# Designing an antibody Fv against an AlpA family phage regulatory protein

The target is an AlpA family phage regulatory protein from Hyphomicrobiales, and the sequence here may be one domain of it. The binder is an antibody Fv, a heavy and a light variable domain. Residues are numbered straight along each chain, not in an antibody scheme.

Everything here is computed: a structure prediction model supplies both the poses and the interface score behind each outcome, and nothing has been measured in an assay.

Target: MLPFAPKVRCKLSNKLPETGFVRLKSIIGPTGPIPISKSSWWKGIREGRFPPPQKLGPRTSVWPVESIRDLIEKHTVK

Starting design: VH: QVKLVQSGAEVKKPGASVKVSCKASGYTFTKYYAAWVRQAPGQGLEWIGEIDPEDGKTNYAQKFQGRATMTADTSTSTVYMELSSLRSEDTAVYYCARATLFLGMMDVWGQGTTVTVSS VL: DIQMTQSPSSLSASVGDRVTITCQASQDINYYLNWYQQKPGKAPKLLIYYANNLQSGVPSRFSGSGSGTDYTFTISSLQPEDIATYYCQQSRYSPYTFGGGTKVEIK

The starting design has no reliable predicted position on the target, so its contacts can't be read. Each design below changes one or two residues of the incumbent, the best design so far, and replaces it only if predicted to bind better.

## Heavy Y32D with light Y32I

Summary for heavy Y32D with light Y32I: a predicted setback, of plain size. The incumbent stays as it was.

Heavy Tyr32 is in CDR-H1 and light Tyr32 in CDR-L1. Neither the old residues nor the new ones have a trustworthy place on the target, so the contacts don't explain the drop. In general terms, one mutation swaps an aromatic ring for a negative charge and the other swaps one for a greasy branched chain. The two are made together, so neither can be blamed alone.

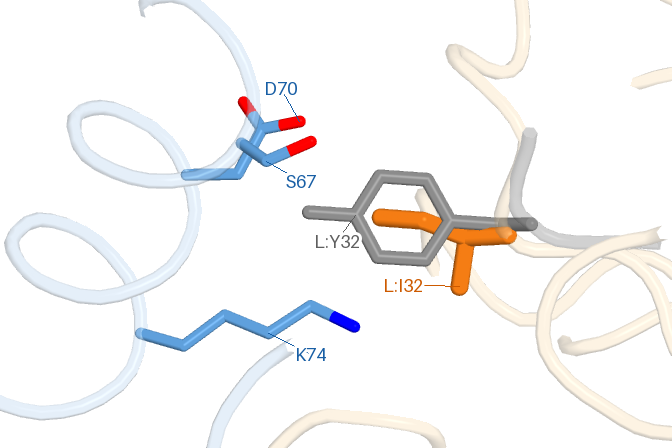
Light Y32I, with the old side chain in gray, the new one in orange and the target's Ser67, Asp70 and Lys74 in blue. Here and below, any dashes link polar atoms that lie close in one sampled model; only those that persist from model to model count as bonds in the text.

## Heavy T100H with heavy L101I

Here heavy T100H with heavy L101I raises predicted binding, by a plain margin. Both mutations are carried forward.

These neighbors sit in CDR-H3, and the model now gives a readable pose. The His100 side chain hydrogen-bonds to the backbone of the target's Glu47 and rests against Gly48. Ile101 has no steady contact. A plausible reason is that histidine's larger polar ring finds a partner here, but with no readable pose beforehand and two mutations at once, that remains an inference.

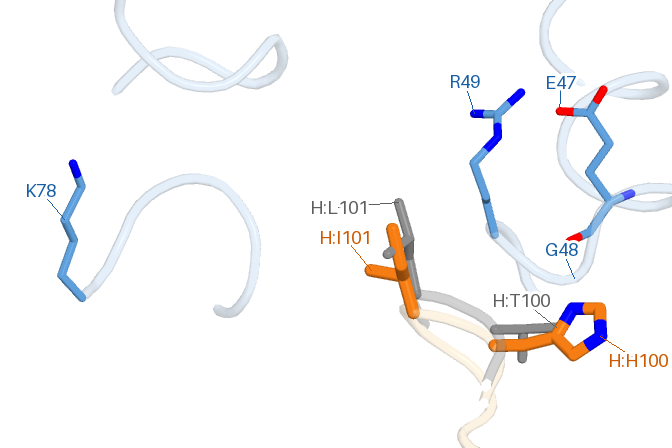
Heavy T100H and L101I beside the target's Glu47, Gly48, Arg49 and Lys78.

## Light Y50D

Let's talk about light Y50D. It hurts predicted binding to the target, and badly. The incumbent keeps its tyrosine.

In the incumbent, Tyr50 of CDR-L2 lies against the target's Pro51 and Pro52 and hydrogen-bonds to Ser67. With aspartate there, the model no longer offers a dependable pose. The likely reason is that a short, charged side chain can't replace an aromatic ring against two prolines. This is a single mutation, so the loss belongs to position 50.

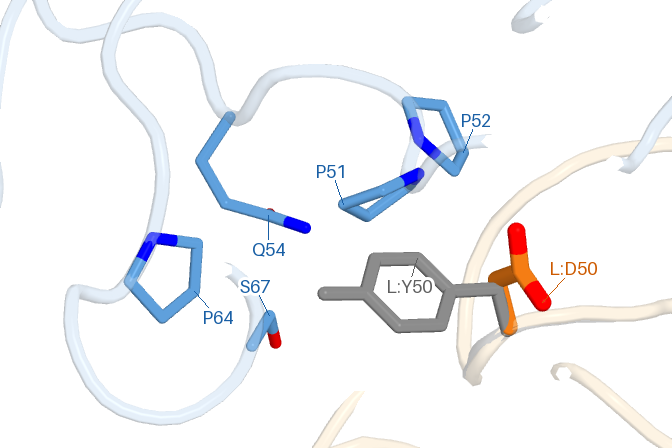
Light Y50D, laid onto the earlier design's pose, near the target's Pro51, Pro52, Gln54, Pro64 and Ser67.

## Light N52L

Summary for light N52L: a predicted improvement, of plain size. The leucine joins the incumbent.

Asn52, also in CDR-L2, hydrogen-bonds to the target's Gln54. Leu52 gives up that bond and lies against the same residue instead, where light Tyr31 joins it. There is a cost elsewhere: heavy His100 loses its hydrogen bond to the Glu47 backbone and its contact with Gly48, and heavy Leu103 comes away from Pro52. The score still rises, perhaps because leucine's greasy surface suits the flank of Gln54 better than one polar bond does.

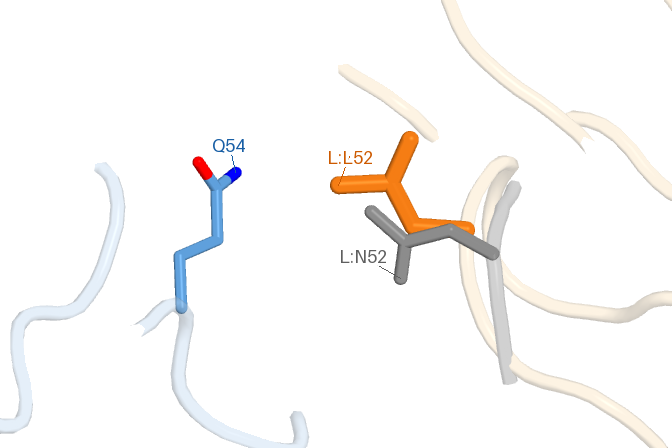
Light N52L next to the target's Gln54.

## Heavy F102I with heavy L103F

Here heavy F102I with heavy L103F lowers predicted binding, by a wide margin. Neither mutation is kept.

Phe102, in CDR-H3, reaches more of the target than any residue discussed so far: Arg49, Phe50, Pro51, Asp70 and Leu71. Leu103 beside it lies against Pro51. After the swap, neither position has a contact that can be trusted. Isoleucine lacks the flat aromatic ring, which may matter in this largely greasy spot, but the pair doesn't show which mutation does the damage.

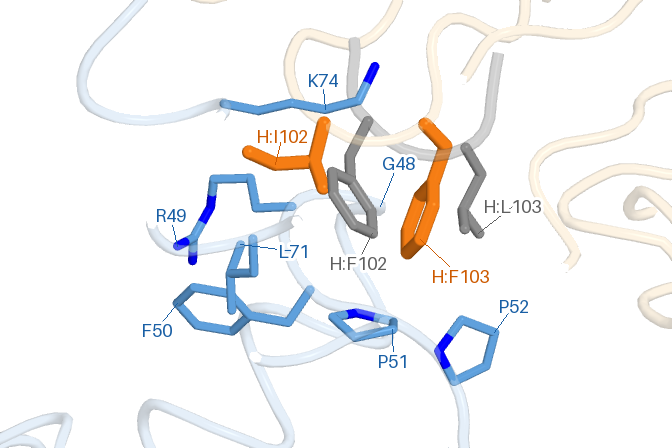
Heavy F102I and L103F among the target's Gly48, Arg49, Phe50, Pro51, Pro52, Leu71 and Lys74.

## Light Y50F

Let's talk about light Y50F. It hurts predicted binding to the target, again by a large amount. Tyr50 stays.

This mutation removes only the hydroxyl. Phe50 still covers the target's Pro51 and Pro52, but the hydrogen bond to Ser67 is gone. Some contacts even appear elsewhere: heavy His100 bonds to the Glu47 backbone again, and heavy Leu103 touches Gly48 and Pro52. They don't rescue the score. The simplest inference is that the ring alone isn't enough and the hydroxyl counts too.

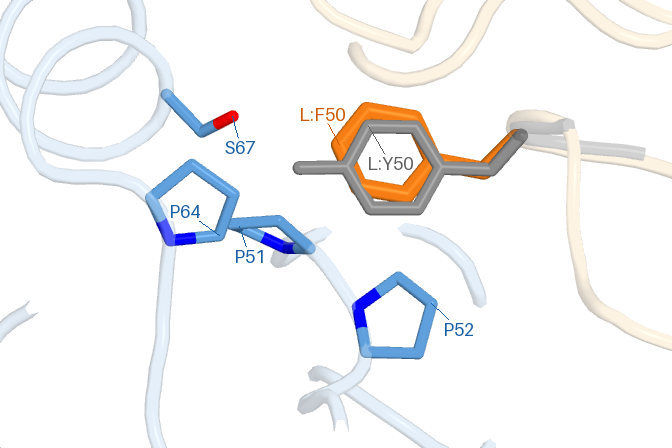
Light Y50F over the target's Pro51, Pro52, Pro64 and Ser67.

## Heavy H100G with light R92K

Summary for heavy H100G with light R92K: a predicted setback, and a large one. The incumbent is unchanged.

His100 only grazes the target's Glu47 and Gly48 at this stage, while Arg92, in CDR-L3, forms a salt bridge with Asp70. With glycine and lysine in place, neither position has a dependable contact. Lysine keeps the positive charge, so charge alone doesn't seem to preserve the interface. Glycine removes a side chain altogether, and the two effects can't be separated.

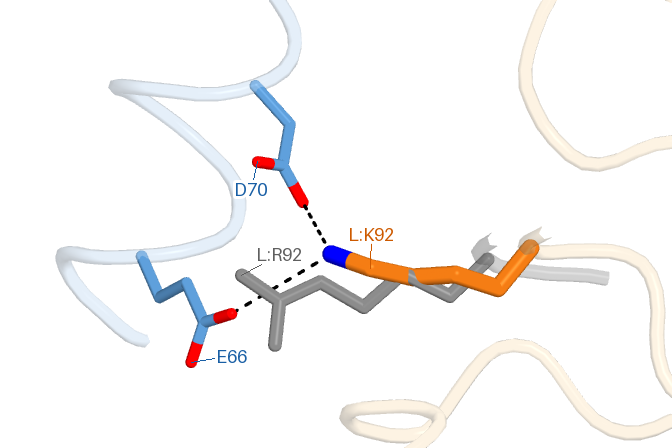
Light R92K facing the target's Glu66 and Asp70.

## Heavy H100T with heavy F102Y

Here heavy H100T with heavy F102Y lowers predicted binding, by a wide margin. Both mutations are dropped.

Thr100 rests against the target's Gly48, which His100 merely brushes, so that position loses no contact. Tyr102 holds on to Arg49, Phe50 and Leu71, adds Lys74, and gains a hydrogen bond from its own backbone to Lys74. It lets go of Pro51 and Asp70. The added hydroxyl may sit poorly in a spot that suits phenylalanine, though this pair can't prove it.

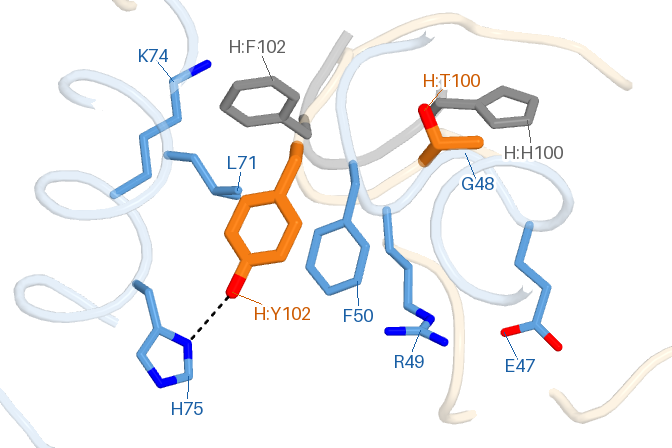
Heavy F102Y and H100T near the target's Glu47, Gly48, Arg49, Phe50, Leu71, Lys74 and His75.

## Heavy F102D with light N53S

Let's talk about heavy F102D with light N53S. It hurts predicted binding to the target, and heavily. The incumbent keeps Phe102 and Asn53.

Asp102 retains only Leu71 from the old set of contacts, plus a backbone hydrogen bond to Lys74. In CDR-L2, Asn53 lies against the target's Pro52, whereas Ser53 hardly meets it. The whole pose moves, and light Tyr31 loses Gln54 while light Tyr32 loses its hydrogen bond to Asp70. A small acidic side chain is a poor match for Phe50, Pro51 and Leu71, which probably contributes; the share due to serine is unknown.

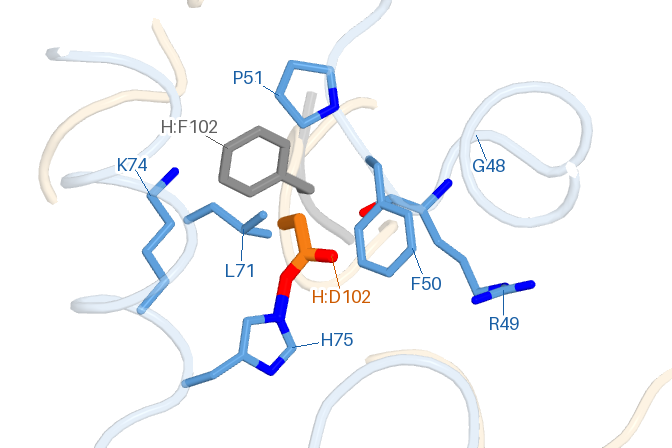
Heavy F102D near the target's Gly48, Arg49, Phe50, Pro51, Leu71, Lys74 and His75.

## Heavy F102Y

Summary for heavy F102Y: a predicted setback, once more a large one. Phe102 remains.

Here tyrosine is tested alone. It keeps Arg49, picks up Lys74 and His75, and makes a backbone hydrogen bond to Lys74, but it loses Phe50, Pro51, Asp70 and Leu71. The likely reason is that the polar hydroxyl disfavors the greasy part of the site. This mutation is enough by itself for a large loss, so the earlier pairing with H100T needs no fault at position 100 to explain it.

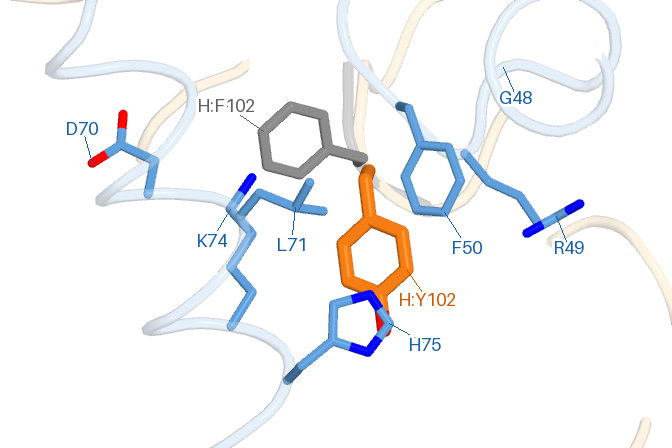
Heavy F102Y with the target's Gly48, Arg49, Phe50, Asp70, Leu71, Lys74 and His75.

## Light Y32R with light N53W

Here light Y32R with light N53W lowers predicted binding, by a wide margin. The incumbent holds.

Light Tyr32 touches the target's Asp70 and hydrogen-bonds to it, and Asn53 covers Pro52. Arginine might be expected to suit an acidic partner, and tryptophan a proline, yet the model finds no reliable pose with both in place. The contacts don't say why, nor which mutation is responsible.

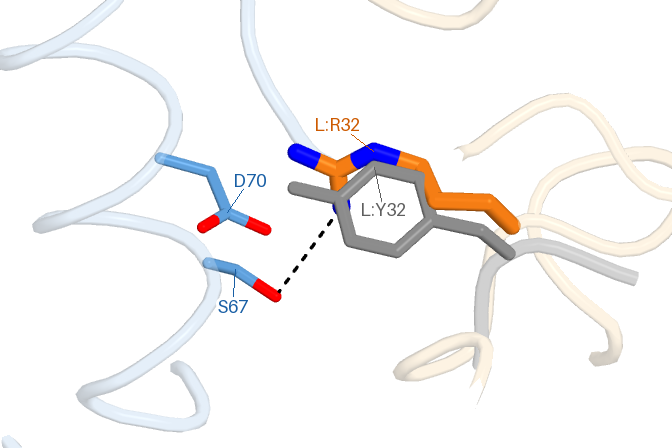
Light Y32R near the target's Ser67 and Asp70.

## Heavy F102I with light N53W

Let's talk about heavy F102I with light N53W. It hurts predicted binding to the target, by a large amount. Neither mutation is adopted.

Phe102 gives up its broad contact with Arg49, Phe50, Pro51, Asp70 and Leu71, and Asn53 its place on Pro52. Nothing dependable replaces them. Losing the aromatic ring at 102 is a reasonable suspect, but F102I and N53W have each appeared only with a partner, so both stay under suspicion.

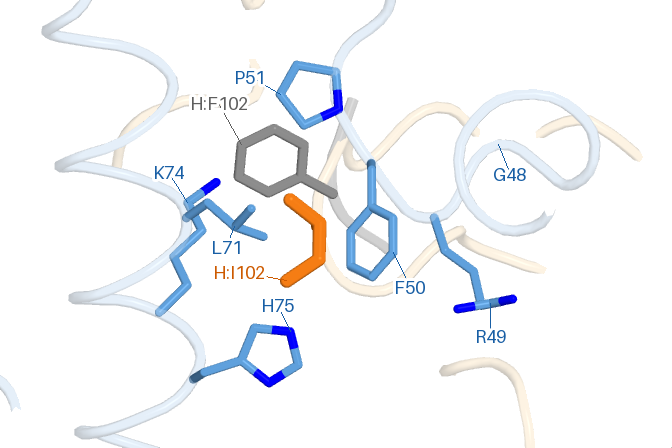
Heavy F102I near the target's Gly48, Arg49, Phe50, Pro51, Leu71, Lys74 and His75.

## Heavy E54W with light Y32N

Summary for heavy E54W with light Y32N: a predicted improvement, of plain size. Both mutations enter the incumbent.

The local contacts don't account for it. Position 54, in CDR-H2, has no steady contact as glutamate or as tryptophan, and Asn32 only skims Asp70, where Tyr32 had a hydrogen bond. The gains are in CDR-H3: His100 again bonds to the Glu47 backbone, and Leu103 lies against Gly48 and Pro52. How the mutations lead there is unclear, and neither earns the credit alone.

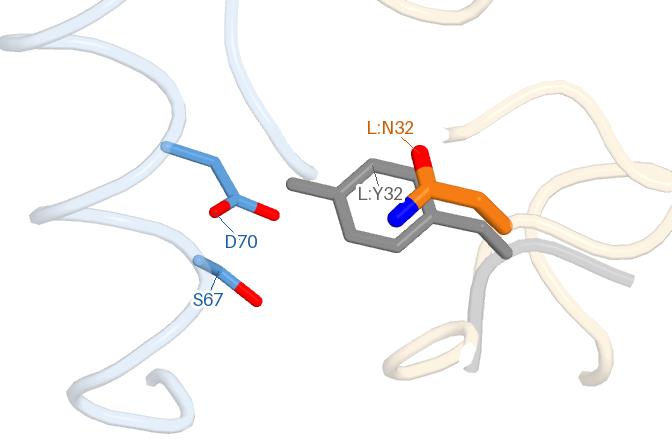
Light Y32N near the target's Ser67 and Asp70.

## Heavy I101L with heavy L103A

Here heavy I101L with heavy L103A raises predicted binding, by a plain margin. Both are carried forward, which returns position 101 to its starting leucine.

Before, Ile101 just grazes the target's Gly48, while Leu103 shares a backbone-to-backbone hydrogen bond with Gly48 and lies against Gly48 and Pro52. Afterwards Leu101 makes the backbone bond to Gly48 and covers Arg49, and Ala103 has only light contact. The smaller alanine may make room for this handover, but the pair doesn't separate the two effects.

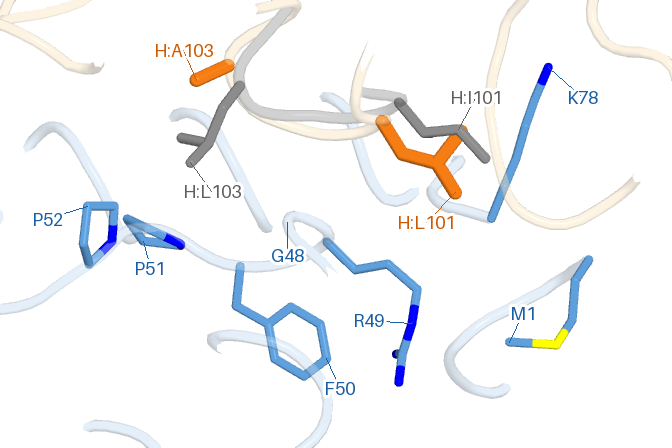
Heavy I101L and L103A near the target's Met1, Gly48, Arg49, Phe50, Pro51, Pro52 and Lys78.

## Heavy F102W

Let's talk about heavy F102W. It hurts predicted binding to the target, and severely. Phe102 stays.

Trp102 keeps nearly everything: both backbone hydrogen bonds, to Gly48 and Lys74, and contact with Arg49, Phe50, Pro51, Asp70 and Leu71. It adds Ser67 and loses only its side-chain contact with Lys74. The contact list doesn't explain so large a drop. The bulk of the bigger ring system may be the problem, but that is a guess from size.

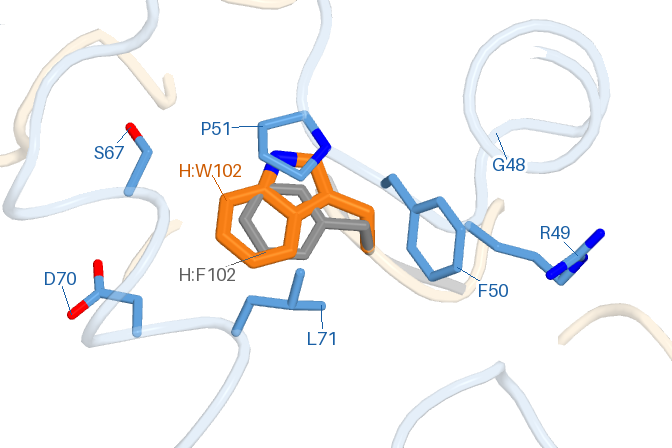
Heavy F102W with the target's Gly48, Arg49, Phe50, Pro51, Ser67, Asp70 and Leu71.

## Heavy W54M with heavy F102Q

Summary for heavy W54M with heavy F102Q: a predicted setback, and a large one. The incumbent is kept.

Trp54 makes only slight contact with the target's Met1, while Phe102 has its full set of contacts. With methionine and glutamine, neither position can be placed reliably. Glutamine is polar and has no ring, a likely mismatch for the greasy spot under Phe102, though W54M may also contribute.

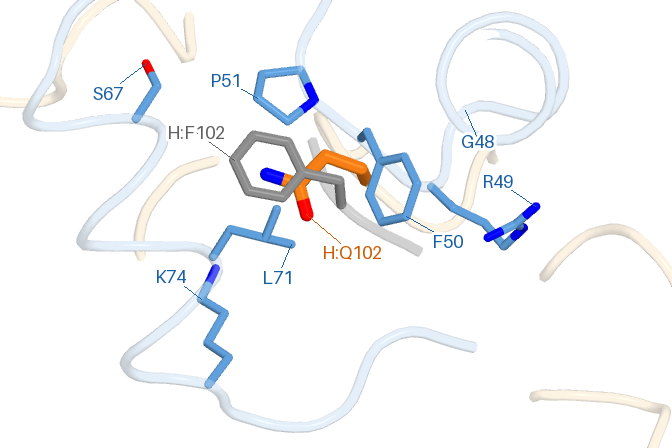
Heavy F102Q near the target's Gly48, Arg49, Phe50, Pro51, Ser67, Leu71 and Lys74.

## The final design

The best design is the incumbent that carries heavy E54W, T100H and L103A with light Y32N and N52L. It is predicted to bind far better than the starting design, and its modelled interface is confident.

Final design: VH: QVKLVQSGAEVKKPGASVKVSCKASGYTFTKYYAAWVRQAPGQGLEWIGEIDPWDGKTNYAQKFQGRATMTADTSTSTVYMELSSLRSEDTAVYYCARAHLFAGMMDVWGQGTTVTVSS VL: DIQMTQSPSSLSASVGDRVTITCQASQDINYNLNWYQQKPGKAPKLLIYYALNLQSGVPSRFSGSGSGTDYTFTISSLQPEDIATYYCQQSRYSPYTFGGGTKVEIK

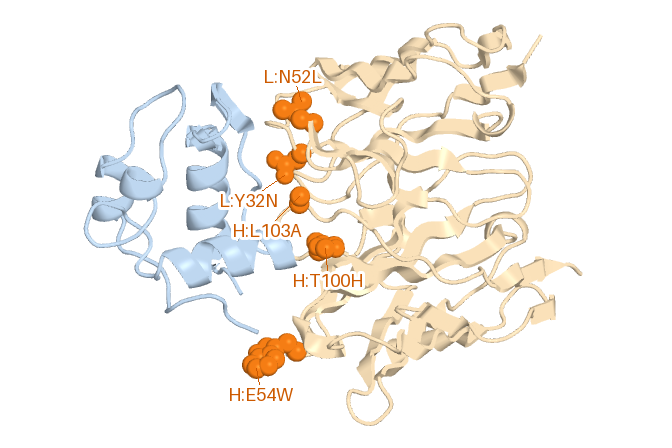
The whole final complex, with the target in pale blue, the binder in pale orange and the side chains that differ from the start as orange spheres.

## What this target wants from a binder

The predictions favor phenylalanine at heavy 102, set against Arg49, Phe50, Pro51, Asp70, Leu71 and Lys74. Tyrosine and tryptophan each fail there alone; isoleucine, aspartate and glutamine fail in pairs. Light position 50 wants tyrosine, with its ring on Pro51 and Pro52 and its hydroxyl available for Ser67, since both phenylalanine and aspartate fail alone. Light 52 favors leucine over asparagine beside Gln54.

Other lessons are less certain. Arginine at light 92 pairs with the acidic Glu66 and Asp70, and lysine looks like a poor substitute, though it was tried only alongside H100G. Asparagine at light 53 sits on Pro52, and serine and tryptophan appear only in losing pairs. Histidine at heavy 100, leucine at 101 and alanine at 103 belong to the best CDR-H3 near Gly48, but their separate shares are unknown. So are those of heavy Trp54 and light Asn32.

Heavy Lys31 forms a salt bridge with Glu47 but sits close to the like-charged Lys43. Light Asn30 meets Glu66 and Ser67, and light Tyr31 meets Pro64. None of these three was varied, so their importance is untested. Overall, the predictions favor a greasy aromatic core at heavy 102, a ring with a hydroxyl at light 50, and positive charge facing the acidic residues. They argue against placing polar or acidic side chains in that core.